Target, a nucleotidyltransferase domain-containing protein from the PVC group: MSGARTVERRRAPQLARRYARALRAELAGQVRLITLYGSRARGDAHAGSDYDFLVVLDSPTQKERETVMATGAQLLLETDQLCTALVYSPEQWEQVQQSPLGWNILREGVEL

Starting binder, a nanobody (VHH): EVQLVESGGGLVQAGGSLRLSCVASGITISLNVLAWYRQPPGNERDWVATIILGITKYADSVKGRFTVSRDNAKNTLYLQMNSLEPEDTATYYCWDYNRAIWGQGTLVTVSS

Modelled complex:
Amino acid sequence: MSGARTVERRRAPQLARRYARALRAELAGQVRLITLYGSRARGDAHAGSDYDFLVVLDSPTQKERETVMATGAQLLLETDQLCTALVYSPEQWEQVQQSPLGWNILREGVEL
Amino acid sequence: EVQLVESGGGLVQAGGSLRLSCVASGITISLNVLAWYRQPPGNERDWVATIILGITKYADSVKGRFTVSRDNAKNTLYLQMNSLEPEDTATYYCWDYNRAIWGQGTLVTVSS
């Protein structure tokens, strides 16, 4: 795409990078994509804004969803900052891409 | 289909207490990240509280007065509101971070 958006991937907030590293450590090779979206990705967040993530896993069972929740809960205890995620399979993420939510993530998201 | 249905709103005098309920269907609330928001008349929705794996975070404006709890057997999220003030007047909404859905809301009016 000529003239496409400038990718500022290296600009992800420190907490978002920490969250992504923790998820990859806990879920190993199951992670296909982690993307920060919302106000923290756009740069218009206020101090109380949460961190919204898209997490695409190969085969998200309830165990993997609980691992993602536990990672967010641990960071909340440690930092008083809320990290939450939409957890999708690749097929589910493909479907979401056909919606306003998916368009926003693709346009404004910061890959981790 | 996933639905969140709030109830328990009503008219209450300042200093009083009220408990709101959010009944979920199509999800298991103990396995999801849930929040309460409120929308004062003529204003934007404001975050009130979030629960993730039994860990709660509250907006400064309600800390010490509001308590979030769950009843997993009834698949219900509660908001206990004590020491209510006229500024707490709003429509209260339940939010599920995992599915990105809102409930329909329940109106709380606090009279002076």
């Amino acid at each position: 795409m000529s003239g496409a958006r400038t990718v500022e991937r290296r600009r992800a907030p420190q907490l978002a990078r920490r969250y992504a590293r923790a998820l990859r450590a806990e879920l190993a090779g199951q992670v296909r994509l982690i993307t920060l979206y919302g106000s923290r990705a756009r740069g218009d967040a206020h101090a109380g804004s949460d961190y919204d993530f898209l997490v695409v896993l190969d085969s998200p069972t309830q165990k993997e969803r609980e691992t993602v929740m536990a990672t967010g809960a641990q960071l909340l205890l440690e930092t008083d900052q809320l990290c939450t995620a939409l957890v999708y399979s690749p097929e589910q993420w493909e479907q979401v891409q056909q919606s306003p939510l998916g368009w926003n993530i693709l346009r404004e998201g910061v890959e981790l | 289909e996933v639905q969140l249905v709030e109830s328990g709103g009503g008219l209450v005098q300042a200093g009083g207490s009220l408990r709101l309920s959010c009944v979920a269907s199509g999800i298991t609330i103990s396995l999801n990240v849930l929040a309460w928001y409120r929308q004062p008349p003529g204003n934007e929705r404001d975050w009130v509280a979030t629960i993730i794996l039994g860990i709660t975070k509250y907006a400064d404006s309600v800390k010490g007065r509001f308590t979030v709890s769950r009843d997993n057997a009834k698949n219900t999220l509660y908001l206990q509101m004590n020491s209510l003030e006229p500024e707490d007047t709003a429509t209260y909404y339940c939010w599920d971070y995992n599915r990105a859905i809102w409930g329909q809301g329940t109106l709380v009016t606090v009279s002076s």

The site combined a largely nonpolar helical face of the target (M69, A70, G72, A73, L76, L77, preceded by Q62, R65 and E66) with neighboring loop and strand residues, including D50, D52, D80, L82 and T84. The nanobody's CDR2 lay along the helix, while CDR1 reached target Q62 and M69, and CDR3 reached target T84. Residues are numbered sequentially along each chain, not by an antibody scheme.

All complexes were modeled, so every structure and binding outcome here is a prediction rather than a measurement. Each round changed the nanobody and compared it with the parent sequence, the best design up to that point.

Round 1 tested I52K in CDR2, where the isoleucine packed against target M69, G72 and A73. The variant was predicted to bind far more weakly, and no reliable complex emerged. Lysine probably placed a charge against a nonpolar surface that could not compensate for the water it had to shed.

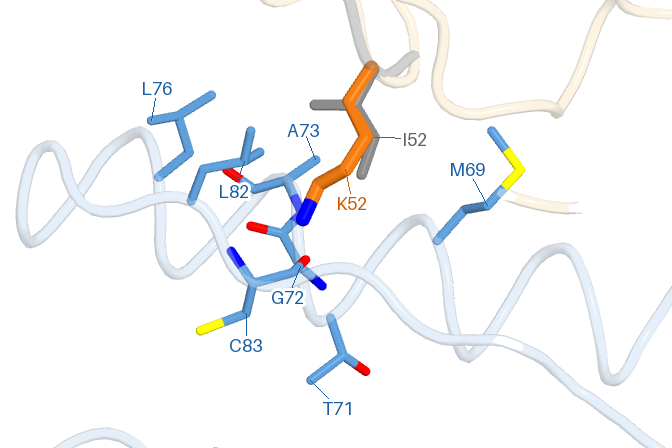
I52K laid onto the parent's pose near target M69, G72 and A73, with the old side chain gray, the new one orange and target residues blue. Dashes in these pictures mark polar contacts in a single prediction; the text follows the consensus of the predictions, so the two can differ.

Round 2 made I55V, at a CDR2 residue resting on target A73, L76 and L77. Binding was predicted to be tighter, and this became the parent sequence. Valine kept L76 and L77 and let go of A73, although that contact reappeared in later models. The shorter branched side chain may have fitted the helix more comfortably.

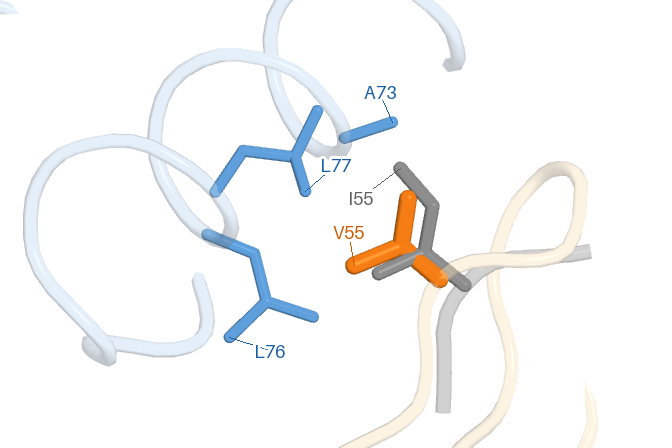
I55V beside target A73, L76 and L77.

Round 3 combined S30W/T50I/N98M, one change in each CDR. Binder S30 had grazed target M69, T50 had packed on L82, and N98 had brushed M69 and L86. Much weaker binding was predicted, with no dependable pose. All three replacements were larger and more hydrophobic and may have crowded the interface, but their effects could not be separated.

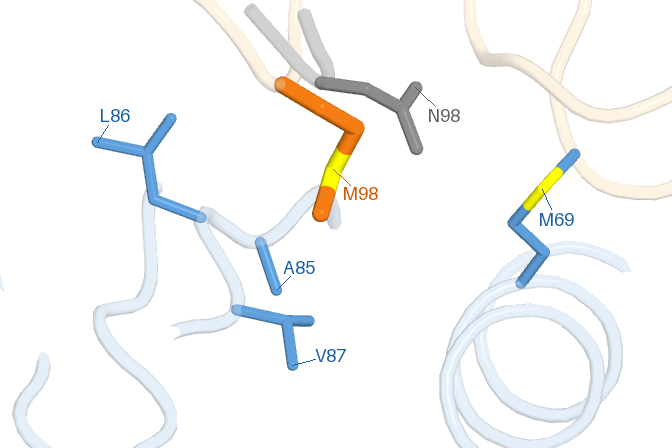
N98M laid onto the parent's pose near target M69, A85, L86 and V87.

Round 4 introduced N32D in CDR1, where the asparagine only skimmed target M69. This design was predicted to bind more weakly. The aspartate had no lasting target contact, while binder L31 gained packing on target Q62, and binder Y97 hydrogen-bonded to target D50 and touched L82. These gains did not explain the decline.

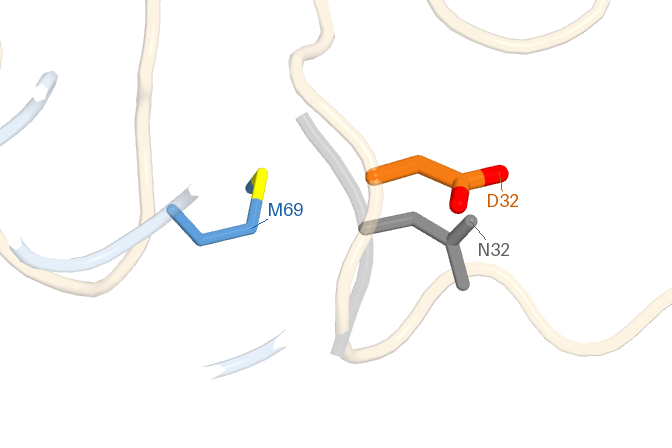
N32D beside target M69.

Round 5 tested N32D/V33T/Y97K. Binder N32 had grazed target M69, V33 had packed on it, and Y97 in CDR3 had rested on T84. The combination was predicted to bind far more tightly and became the parent sequence. K97 formed salt bridges with target D50 and D52 while still packing on T84. Binder T33 now also lay on T84, D32 stayed at the edge of M69, and binder K57 gained target L82. Pairing a positive charge with the acidic patch was the likeliest benefit, though Y97K was not tested alone. N32D, unfavorable by itself, was carried along.

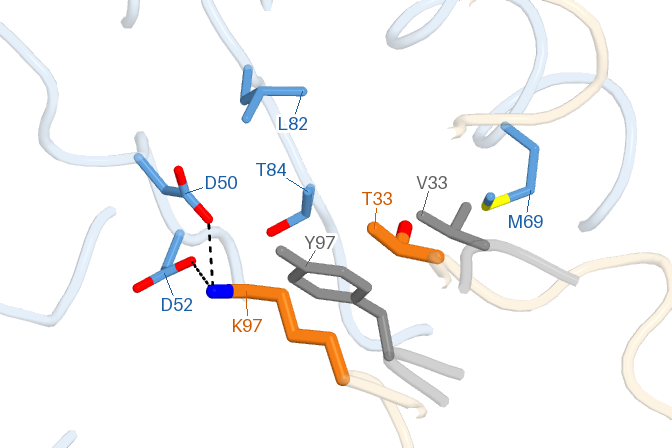
Y97K and V33T with target D50, D52, M69, L82 and T84.

Round 6 made D32N/K97Y/A100P. Binder D32 had brushed target M69, K97 had held the D50 and D52 salt bridges, and A100 had no persistent contact. Predicted binding was much weaker. Y97 kept only T84, N32 still brushed M69, and P100 stayed off the target. Binder T33 also lost T84, and I52 lost its reach to target L76 and L82. The result was consistent with the salt bridges mattering, although proline could also have altered CDR3.

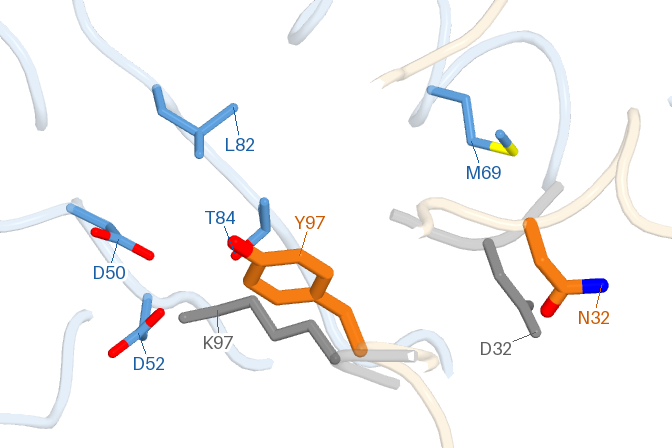
K97Y and D32N with target D50, D52, M69, L82 and T84.

Round 7 tested L31F in CDR1, whose leucine by then packed on target E66. The variant was predicted to bind far more weakly. Phenylalanine still touched E66, and binder N98 gained packing on target M69, so the contacts offered no clear cause. A flat ring may have suited this spot less well than a branched aliphatic chain.

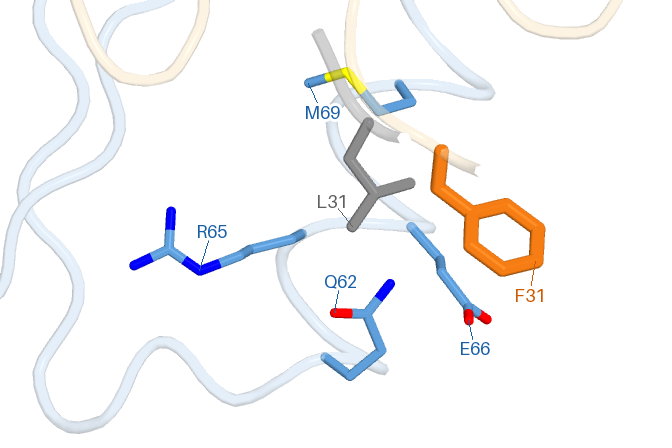
L31F beside target Q62, R65, E66 and M69.

Round 8 brought together T33I/L53F/V55L. Binder T33 had sat on target T84, L53 on M69, A70 and A73, and V55 on A73, L76 and L77. The prediction was for much weaker binding, and the nanobody could not be placed with confidence. Each change added bulk at an occupied spot, so overpacking was plausible, but no single change could be blamed.

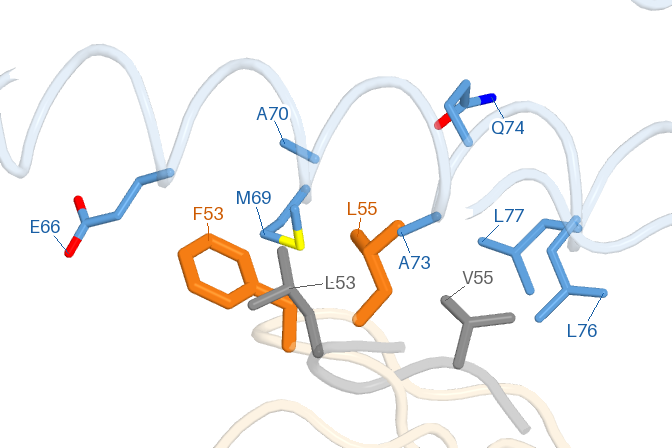
L53F and V55L along target M69, A70, A73, L76 and L77.

In round 9, L31Y/D32T/V55I altered the binder residues touching target E66, the edge of M69, and A73, L76 and L77, respectively. The design was predicted to bind more weakly. Those contacts survived, Y31 added target Q62, and binder N98 made a backbone hydrogen bond to target V87. However, binder I52 lost L76 and L82, K57 lost L76, and binder R99 came near the like-charged target R65. Looser CDR2 packing and repulsion may have outweighed the gains, and undoing the favorable I55V could have contributed.

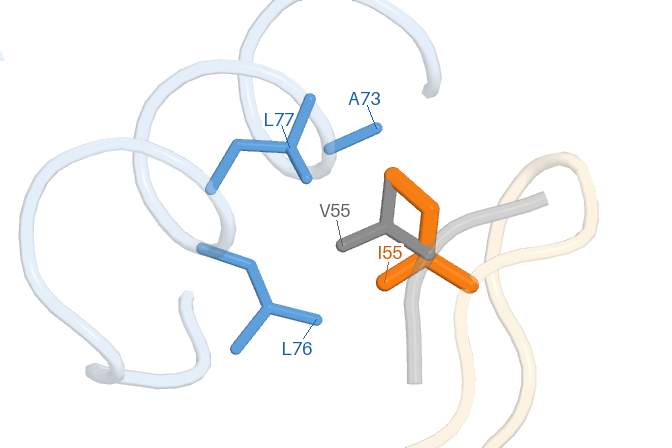
V55I beside target A73, L76 and L77.

Round 10 tested G54D, at a CDR2 glycine with no steady target contact. Tighter binding was predicted, and the variant became the parent sequence. The aspartate did not engage the target either, so contacts could not account for the gain. It may have steadied the loop between binder L53 and V55.

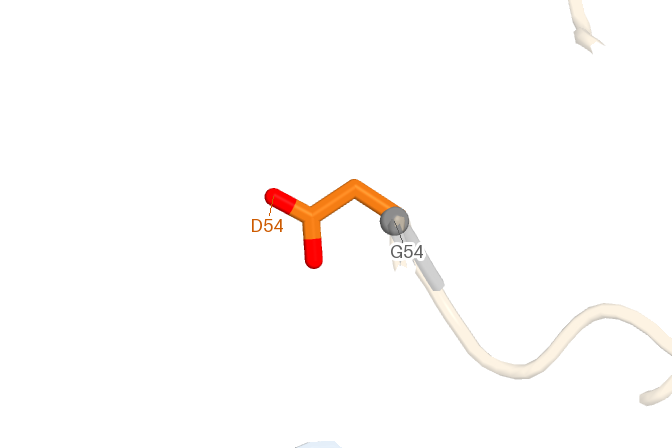
G54D, with no target residue close enough to be drawn.

Round 11 combined L31N/T33E/L53P, replacing binder side chains that lay on target E66, on T84, and on M69, A70 and A73, respectively. This variant was predicted to bind far more weakly and gave no trustworthy pose. Losing both leucines would have removed nonpolar packing, proline may have distorted CDR2, and glutamate may have been unwelcome near the acidic patch. The round could not distinguish these possibilities.

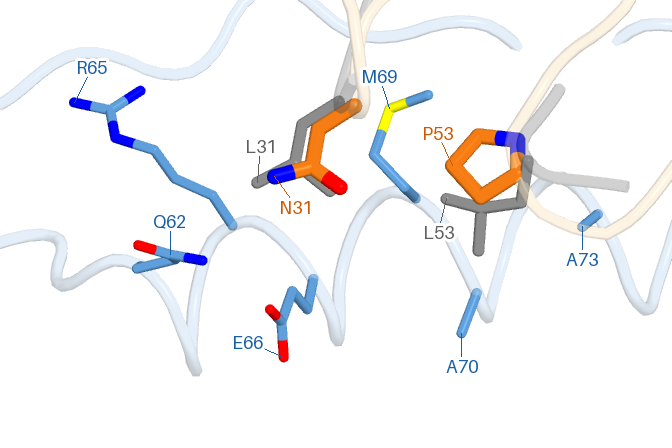
L53P and L31N laid onto the parent's pose near target E66, M69, A70 and A73.

Round 12 made I52Q/L53F/K97P. Binder I52 had spanned target M69, G72, A73, L76 and L82, and L53 had covered M69, A70 and A73. K97 had paired with target D50 and D52 and hydrogen-bonded to T84. Binding was predicted to be much weaker. Q52 hydrogen-bonded to the backbone of target A73 and C83 but packed only on G72 and A73. F53 lost M69, P97 merely rested on T84, and binder T33 left T84. New packing by binder W47 on L82 and N98 on M69 apparently could not replace the lost nonpolar contacts and salt bridges.

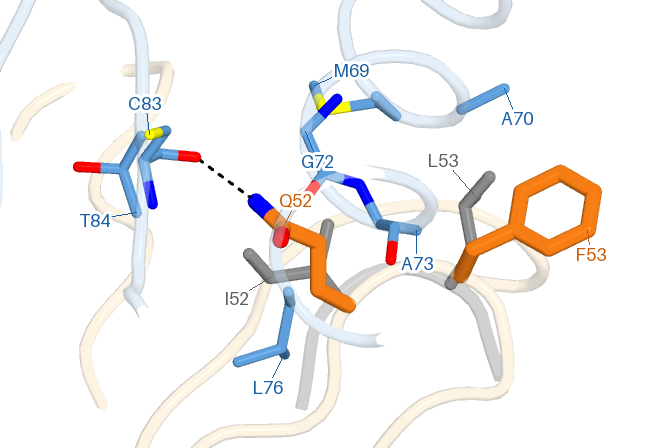
I52Q and L53F with target M69, A70, G72, A73, L76 and C83.

Round 13 tested L53N alone, at the CDR2 leucine covering target M69, A70 and A73. The change was predicted to weaken binding greatly. Asparagine kept only M69, which binder L31 now also touched. The small alanines probably left a shallow hydrophobic surface that leucine filled well and a shorter, polar amide could not.

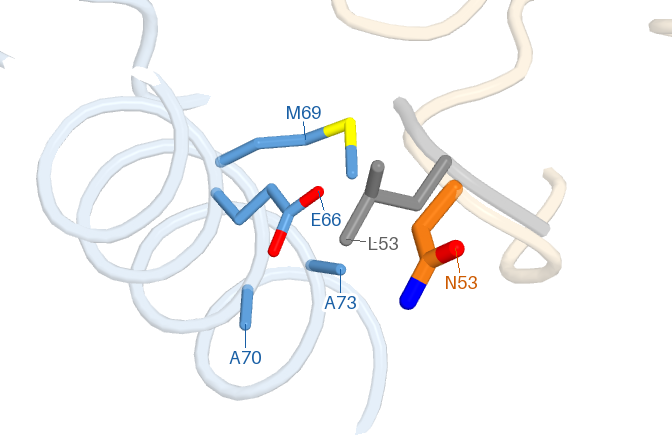
L53N beside target E66, M69, A70 and A73.

Round 14 introduced D32E, where the binder's aspartate lightly touched target M69. Despite the conserved charge, the variant was predicted to bind far more weakly. Glutamate made the same slight contact, but binder I52 lost target L76 and L82. The longer side chain may have disturbed how CDR2 was seated, an indirect effect from the interface's edge.

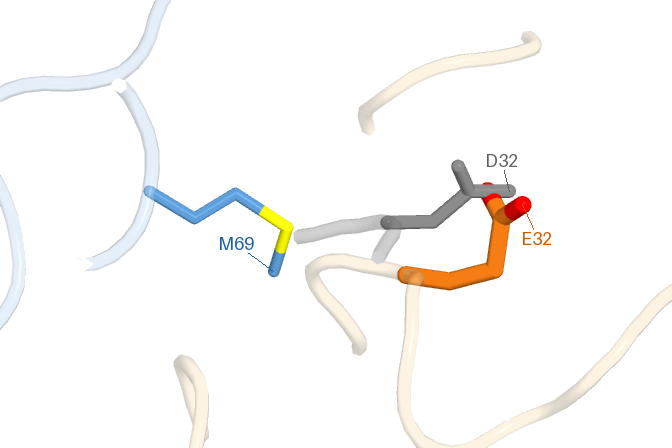
D32E beside target M69.

Round 15 made T33L, at the CDR1 residue packed on target T84. Much weaker binding was predicted. Leucine kept T84 and reached L82, while binder I52 lost target G72, L76 and L82. The larger side chain seemed to compete with I52 for space, gaining a contact at its neighbor's expense.

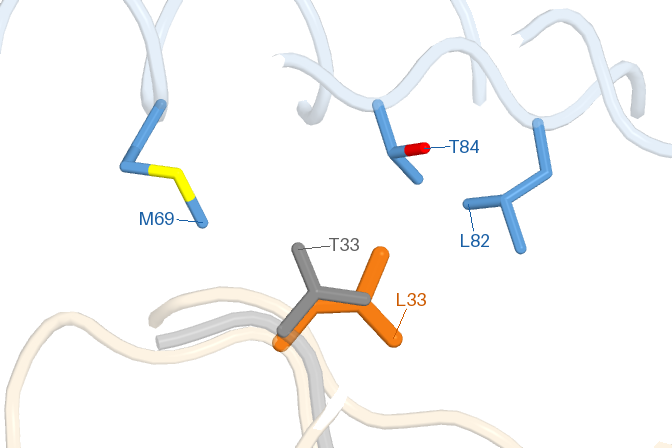
T33L with target M69, L82 and T84.

Round 16 tested L31N by itself, replacing the leucine on target E66. This design was predicted to bind far more weakly. Asparagine only skimmed E66 and M69, and binder I52 again lost target L76 and L82. Together with L31F, this suggested that both leucine's shape and its nonpolar character helped position the nanobody.

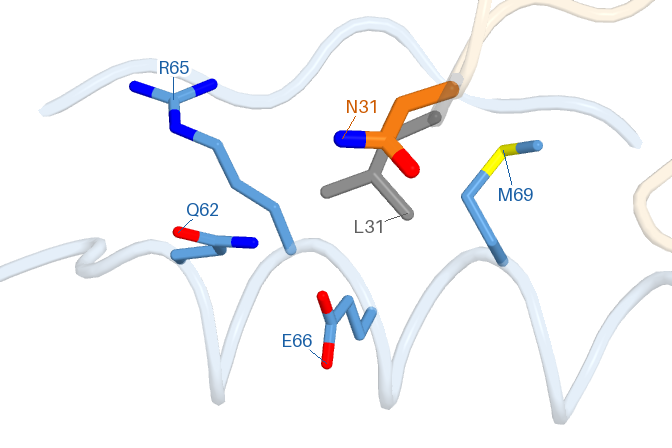
L31N beside target Q62, R65, E66 and M69.

Round 17 combined L31R/L53P/K57L. Binder L31 had packed on target E66, and L53 on M69, A70 and A73. K57 had lain across L76, D80 and L82, hydrogen-bonding to the D80 backbone. Predicted binding was much weaker, and no convincing complex formed. Leucine could not have supplied lysine's side-chain hydrogen bond, but positions 31 and 53 were already known to be sensitive, so the cost of K57L remained uncertain.

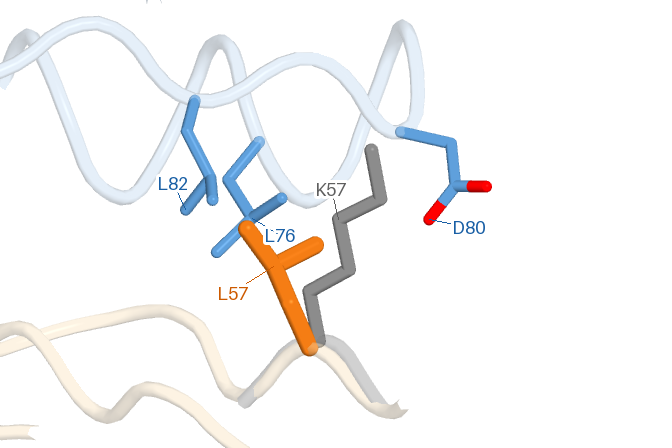
K57L laid onto the parent's pose near target L76, D80 and L82.

The best design came from round 10 and carried N32D/V33T/G54D/I55V/Y97K. Its interface was modeled with confidence, and it was predicted to bind far more tightly than the starting nanobody.

Final sequence: EVQLVESGGGLVQAGGSLRLSCVASGITISLDTLAWYRQPPGNERDWVATIILDVTKYADSVKGRFTVSRDNAKNTLYLQMNSLEPEDTATYYCWDKNRAIWGQGTLVTVSS

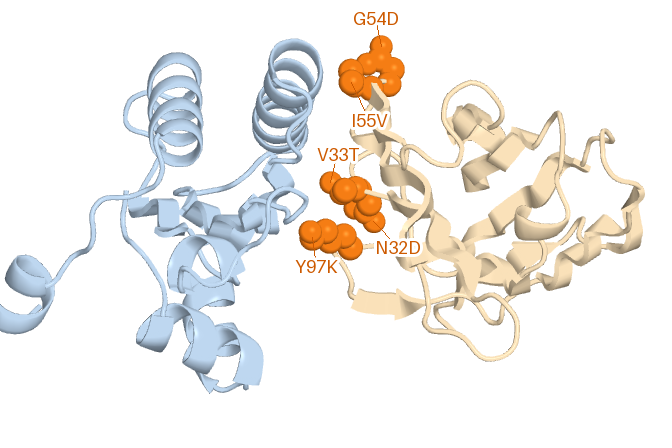
The whole final complex, with the target pale blue, the binder pale orange and side chains that differ from the start as orange spheres.

Overall, the predictions favored a close-fitting aliphatic CDR2 against the target helix. Binder I52 spanned target M69, G72, A73, L76 and L82, L53 covered M69, A70 and A73, and valine was preferred to isoleucine at position 55, against L76 and L77. Binder T50 on target L82 and K57 at the D80 backbone completed this surface, though neither was changed alone. The models also favored lysine at binder position 97 opposite target D50 and D52, and a compact threonine at 33 on T84, both introduced within one combination. Leucine was preferred at binder position 31, against target E66. Aspartate helped at 54 without touching the target, whereas its value at 32 was unresolved.

The predictions argued against polar or charged replacements for binder L31, I52 and L53, against extra bulk at 31, 32 and 33, and against giving up the positive charge at 97. Added contacts were no guarantee of tighter predicted binding, particularly when binder I52 lost its hold on target L76 and L82.